# Fitting a helical minibinder to PhiE125 gp8

How can a small binder satisfy exposed backbone, charged side chains and nonpolar patches all at once? This site on the PhiE125 gp8 family phage protein, from Pseudomonadota, mixes all three. Covering nonpolar surface is generally favorable, but polar groups that lose their water need new partners.

The target sequence is: MSYQLMTPPAEEPVSLAEAKAFLRLDGSDEDGLVTALVKTAREHLETVTGLSLVTQGWRLYRDDWPASGMISLARGPVQSIEAVTVYDGEGVAETISLDGFGLDGRARPARLYLPALAGKRVGPSGIEVDFTAGFGAATAVPEAAKQALLRHVAHMFVFRGAVGPDLEPSGAPEGYDRLIAPLKAWRL

The starting binder, 65 residues forming two helices, is: SELERMKQELLRMDDAVEKLNDKAFEYSDQGDPRAADVLIEADRKEKQHLAKREEYRRKRAEAAQ

In silico complex, binder last:
Amino acid sequence: MSYQLMTPPAEEPVSLAEAKAFLRLDGSDEDGLVTALVKTAREHLETVTGLSLVTQGWRLYRDDWPASGMISLARGPVQSIEAVTVYDGEGVAETISLDGFGLDGRARPARLYLPALAGKRVGPSGIEVDFTAGFGAATAVPEAAKQALLRHVAHMFVFRGAVGPDLEPSGAPEGYDRLIAPLKAWRL
Amino acid sequence: SELERMKQELLRMDDAVEKLNDKAFEYSDQGDPRAADVLIEADRKEKQHLAKREEYRRKRAEAAQ
Repeated sequence: MSYQLMTPPAEEPVSLAEAKAFLRLDGSDEDGLVTALVKTAREHLETVTGLSLVTQGWRLYRDDWPASGMISLARGPVQSIEAVTVYDGEGVAETISLDGFGLDGRARPARLYLPALAGKRVGPSGIEVDFTAGFGAATAVPEAAKQALLRHVAHMFVFRGAVGPDLEPSGAPEGYDRLIAPLKAWRL
Repeated sequence: SELERMKQELLRMDDAVEKLNDKAFEYSDQGDPRAADVLIEADRKEKQHLAKREEYRRKRAEAAQ
């Protein structure tokens, strides 16, 4: 199975102004760099946690569905299921009814129950699940996530002159794992 | 056949990615720091799976000509 970002987040979890304030920067000379670092830190945090911070749209590709009717979604929190599409061996699409479906979007991982597909095997024609994930707007993103992001930005900013492609500074700073641990905790 | 071998590889990759994500969330629930490394590996495998799926769809289309 694989996930494709279909609708990117409309904003970053922290603004350029917030990042500059954290770095104690005046003026705009570093705006391009800081903007890129915020994006890098956000993408890293989303990868290492499975979280979608700001609302964004995803497509999951699968080749089958379990006999239980239940799958996990490795991006969350899940806000809503937008569509489920199944393609037959000739590539003909069928939209699957969501009648009777179940979604535990705040589980970690999120759980989708769709009994209509239980035991379905379609092979390379695929199953597509379109869903919306995230905490909401930037104001809804947990403060622990914003602080982890800002510390990562500051780490990369400090080392910006010492790092090339071969010395990639995308690794998290010391203490980062402790800061994000509450975000990775089980929550129902 | 080449197409059949590619289909079977895609199915194996699908299972492998699911197992990695399941293990990562298990480690996360335990507070195990390995969760992040497993999620990074799952992301890498997901990208490989998407690329292989694209290749398979292209070769299937070529074979149908």

The structures and binding effects described here come from prediction rather than measurement, so they are best read as plausible guesses. Each round applies one or more mutations to the template, the best binder so far, and is judged against it.

## Along both helices

What happens with S28K, on the binder's first helix? It underperforms badly in silico. Serine hydrogen-bonds to the backbone of target K184, whereas the lysine variant has no reliable placement. A long, positive side chain may suit this short-range contact poorly.

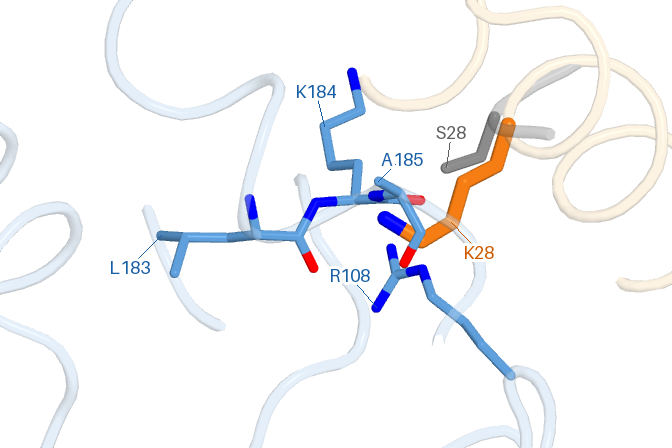
S28K overlaid on the earlier pose near target R108 and K184, with the old side chain gray, the new one orange and target residues blue. Dashes in these pictures mark polar contacts in a single prediction; the text goes by what most predictions agree on, which may be fewer bonds.

How does H49M, on the second helix, fare? It is predicted to destabilize the complex severely. Histidine rests against target S2 and hydrogen-bonds to it. Methionine offers similar bulk without the ring nitrogens, which may be why no convincing complex emerges.

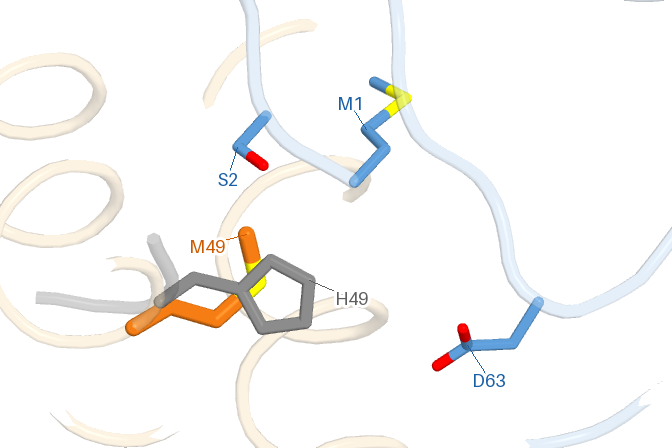
H49M overlaid on the earlier pose, beside target M1, S2 and D63.

What do D14R and L39E do together? The modelled interface deteriorates sharply, leaving the binder's position uncertain. Binder D14 hydrogen-bonds to the backbone of target M1, while binder L39 covers target V48 and T49. Arginine could crowd the first spot, or glutamate could bury a charge at the second.

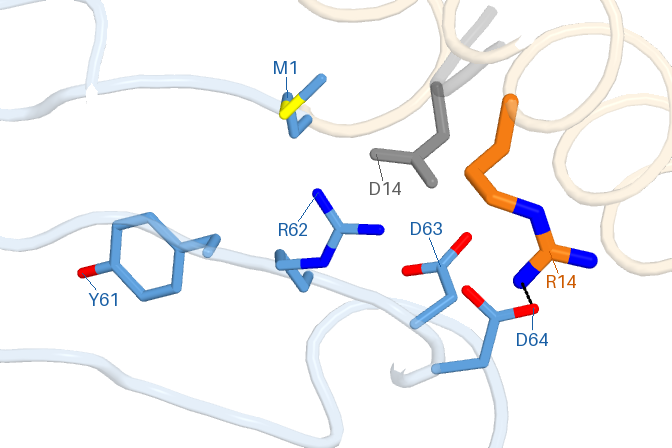
D14R with target M1, R62 and D63.

What about L11K, V17W and E18W? This variant greatly underperforms in silico and cannot be placed with confidence. In the template, L11 touches target D63, V17 and E18 lie against target M1, and E18 forms a salt bridge with target R62. Tryptophan cannot keep that bridge, and the large rings may also crowd the methionine.

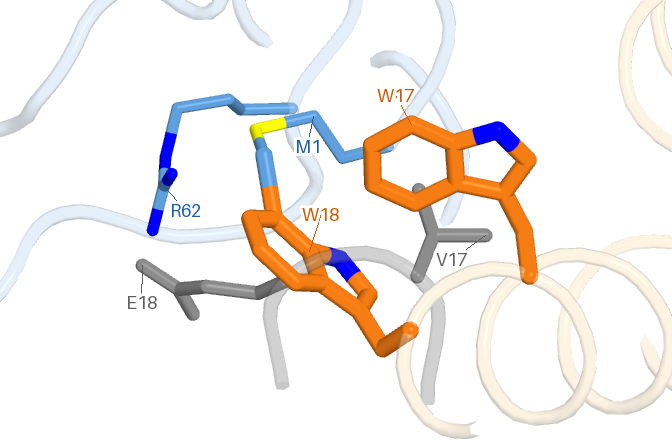
E18W and V17W with target M1 and R62.

How does the site respond to S28W with L39Y? The pair is predicted to destabilize the complex, and the new contacts are uncertain. Aromatic rings replace the serine bonded to target K184 and the leucine on target V48 and T49. Their separate effects cannot be told apart.

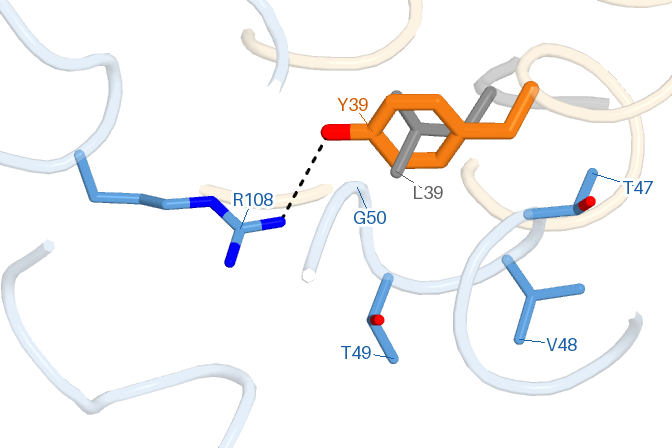
L39Y with target V48, T49 and G50.

And F25T with A36E? The modelled interface deteriorates, with no dependable arrangement. Binder F25 spans target A74, R108 and P109, and binder A36 meets target V48. Threonine probably covers too little, or glutamate may sit poorly against valine. The starting design remains the template.

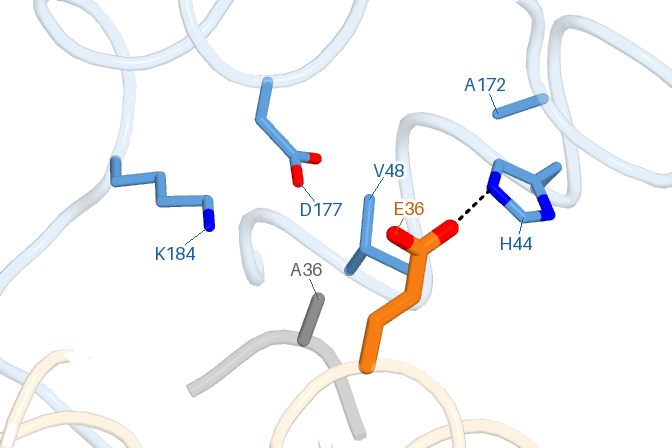
A36E with target H44, V48 and D177.

## Around target Y61, R62 and D63

What comes of L11S with R53F? The variant strongly outperforms the template in silico, and both mutations carry forward. Binder S11 only grazes target D63, where leucine made fuller contact. Binder F53 keeps arginine's contact with target Y61 and also reaches D63 and G126.

Nearby, binder K7 gains hydrogen bonds to the target backbone at D63 and P124, as binder D14 does at D63. D14 gives up its backbone-to-backbone bond with target M1, and binder L50 leaves target S2. The ring may pack better while serine makes room, but this round does not separate them.

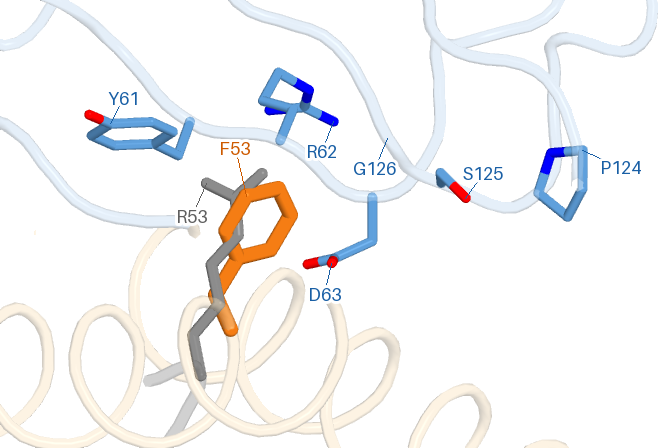
R53F with target Y61, D63 and G126.

How does this template take E18W and D29Q? They are predicted to destabilize the complex greatly, and no trustworthy pose results. Binder D29 has no consistent target partner, so suspicion falls on E18W, which again removes the salt bridge to target R62, though it is not tested alone.

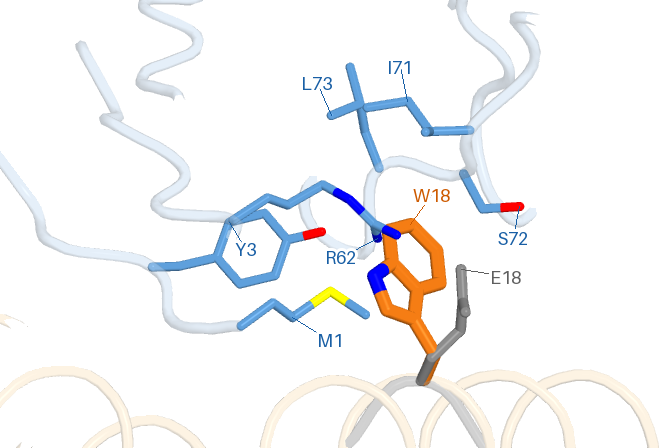
E18W overlaid on the earlier pose, near target M1, Y3 and R62.

What follows from E46P, L50D and F53S? The modelled interface deteriorates drastically, and the binder finds no clear position. In the template, E46 pairs with target R75, L50 touches target Q4 and Y61, and F53 also meets that tyrosine. Proline removes the charge and may distort the helix, while the other mutations strip away nonpolar surface.

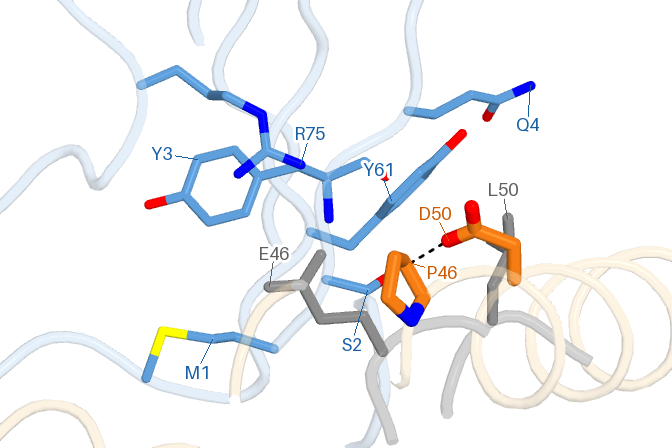
E46P and L50D with target Q4, Y61 and R75.

What does D14V do on its own? It underperforms by a wide margin in silico. Valine still touches target M1 but loses aspartate's hydrogen bonds to the backbone of M1 and D63. Binder K7 and H49 also lose bonds to the target backbone. Some new packing elsewhere, and removal of a negative charge beside target D63, apparently cannot compensate.

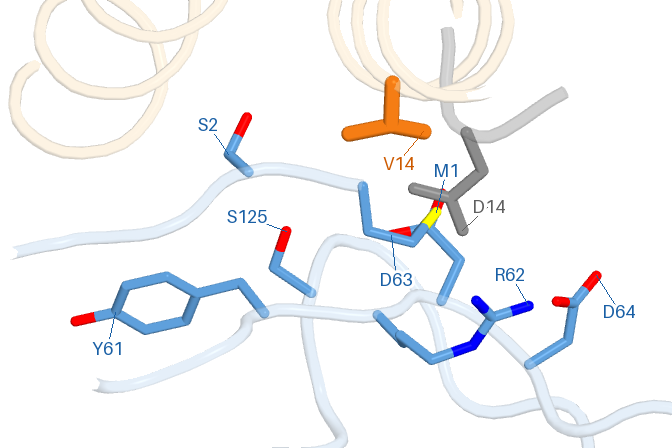
D14V with target M1, R62 and D63.

Where does H49R lead? Severe destabilization is predicted, with no credible placement. In this template, H49 fits against target M1, S2 and Y61, hydrogen-bonding to S2, D63 and the M1 backbone. Arginine can donate hydrogen bonds too, but is probably too long for this geometry.

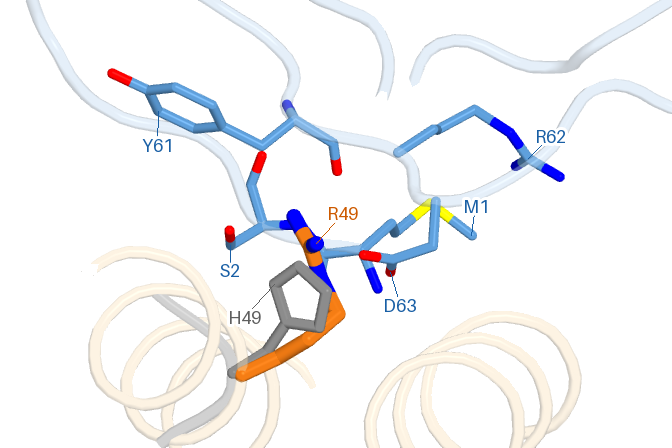
H49R overlaid on the earlier pose, among target M1, S2, Y61 and D63.

## The patches at target V48 and P124

What is the effect of L39F? The modelled interface improves, and the mutation joins the template. Leucine at this stage touches only target T49, while phenylalanine covers V48, T49 and G50. The broader nonpolar face seems to outweigh the hydrogen bonds that binder K7 and H49 lose with target D63. The earlier tyrosine came with S28W, so it was no clean test of a ring here.

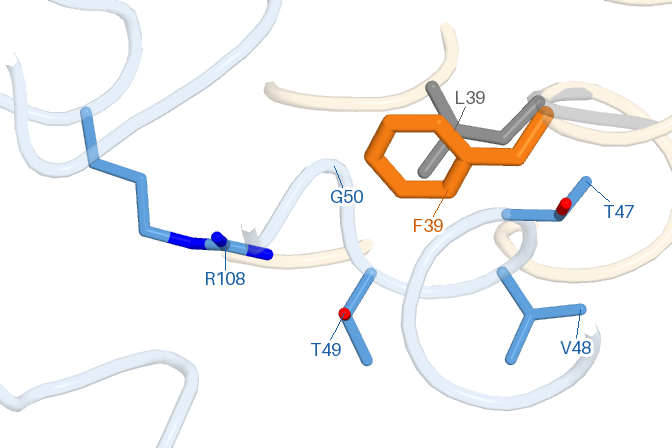
L39F with target V48, T49 and G50.

How do K7L, F53R and R60I compare? Together they underperform in silico. Binder L7 still touches target P124, but lacks lysine's bond to that backbone and its salt bridge with target D63. Binder R53 keeps target Y61 and adds S125, while binder I60 loses arginine's contact with target P124. Binder D14 regains its backbone-to-backbone bond with target M1, seemingly too little to offset the losses.

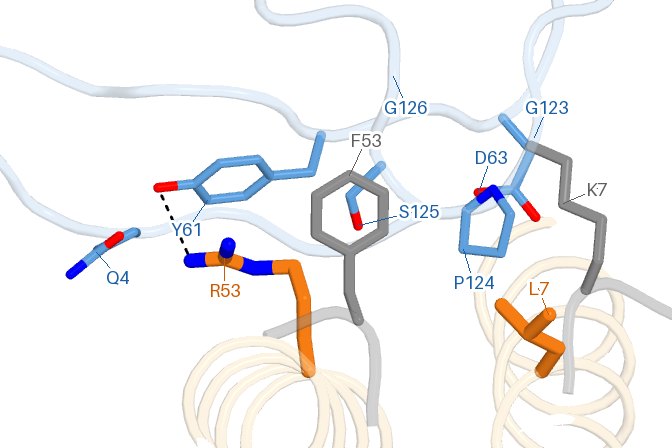
F53R and K7L with target Y61, D63 and P124.

What if I40V accompanies H49L? The modelled interface deteriorates steeply, and the docking becomes uncertain. Valine shortens a side chain resting on target V48, and leucine cannot reproduce histidine's hydrogen bonds to target M1 and S2. Earlier rounds make H49L the likelier cause.

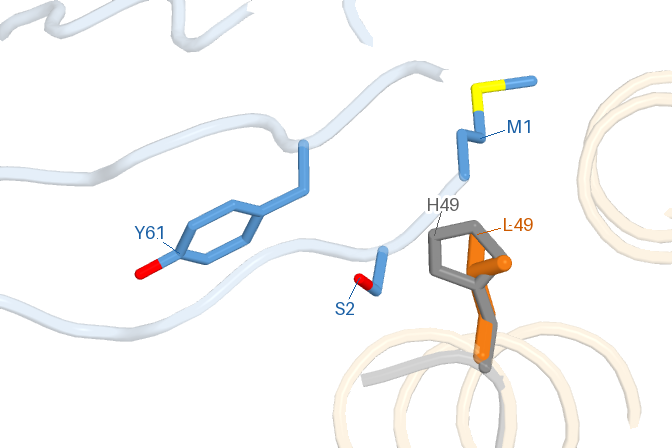
H49L overlaid on the earlier pose, beside target M1, S2 and Y61.

And when H49R comes with D43H and R60K? The combination heavily underperforms in silico, without a well-defined complex. Template residues D43 and R60 touch target T47 and P124, respectively. Since H49R alone has a similar outcome, little can be inferred about its companions.

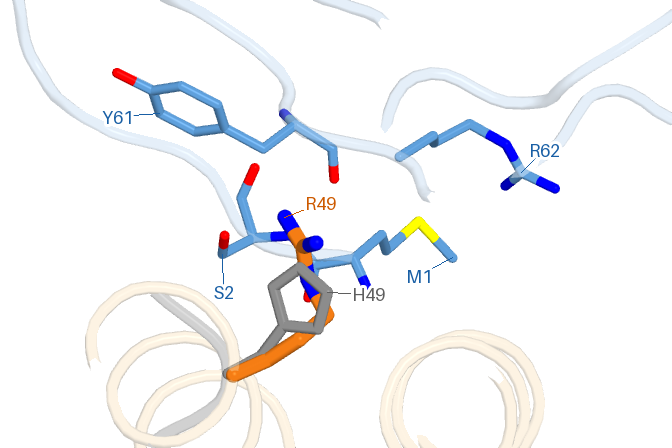
H49R overlaid on the earlier pose, near target M1, S2 and Y61.

## Beside the target's N-terminus

What results from D14N, K52L and R60K? They are predicted to stabilize the complex, and all enter the template. Binder N14 keeps the hydrogen bonds to the backbone of target M1 and D63, without placing a like charge beside D63. Binder K60 trades contact with target P124 for a bond to the G89 backbone. Binder position 52 has no lasting target contact before or after. Relief of repulsion is a plausible explanation, but no mutation is isolated.

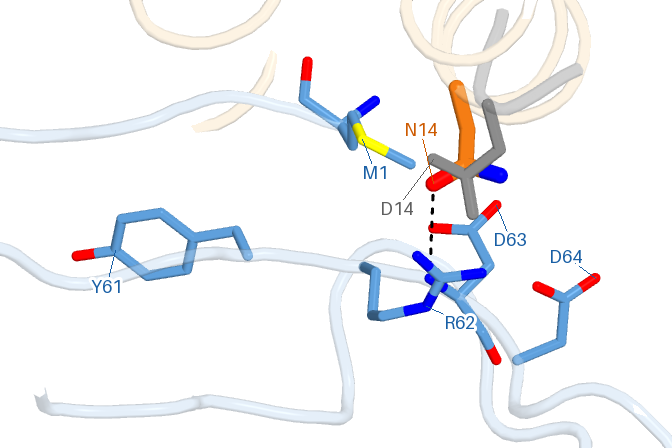
D14N with target M1, D63 and D64.

How does H49D behave? The modelled interface deteriorates greatly, so the template keeps H49. Histidine touches target M1 and bonds to S2, whereas aspartate holds no steady contact. The binder shifts, losing its N14 bond to target D63, its E46 contact with target S2 and its Y56 contact with target P124. Polarity alone appears insufficient here.

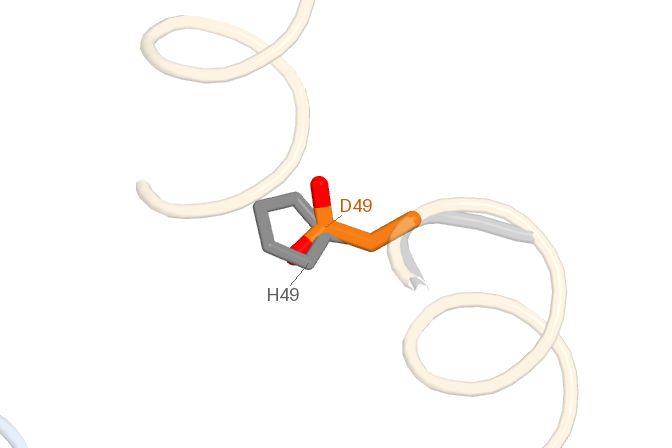
H49D, with the old binder overlaid on the new pose.

## The whole interface

The best design carries L11S, D14N, L39F, K52L, R53F and R60K. It far outperforms the start in silico, and its interface is predicted with confidence.

Its sequence is: SELERMKQELSRMNDAVEKLNDKAFEYSDQGDPRAADVFIEADRKEKQHLALFEEYRRKKAEAAQ

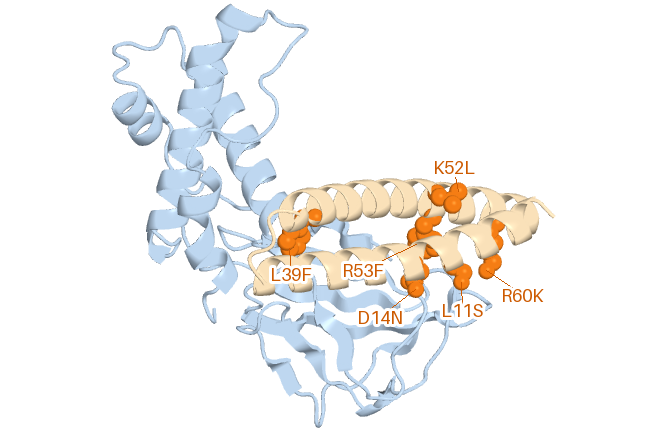
The final complex, with the target pale blue, the binder pale orange and side chains that differ from the start as orange spheres.

What does this target want from a binder? Near its N-terminus, the predictions favor precisely fitted polar groups. Histidine at binder position 49, bonded to target S2, outperforms every replacement tried in silico. Position 14 appears to need a compact hydrogen-bonding side chain for the target backbone at M1 and D63, which asparagine supplies without a charge.

Around these, the predictions favor broad nonpolar faces, most clearly binder F39 across target V48 to G50. Support for binder F53 on target Y61, and binder F25 on target A74, R108 and P109, comes only from combined mutations. The same caution applies to binder E18 and E46, which pair with target R62 and R75.

The predictions argue against replacing binder H49, or placing valine at 14 or lysine at 28. More tentatively, they disfavor tryptophans beside target M1, acidic side chains against target V48 and proline within the second helix.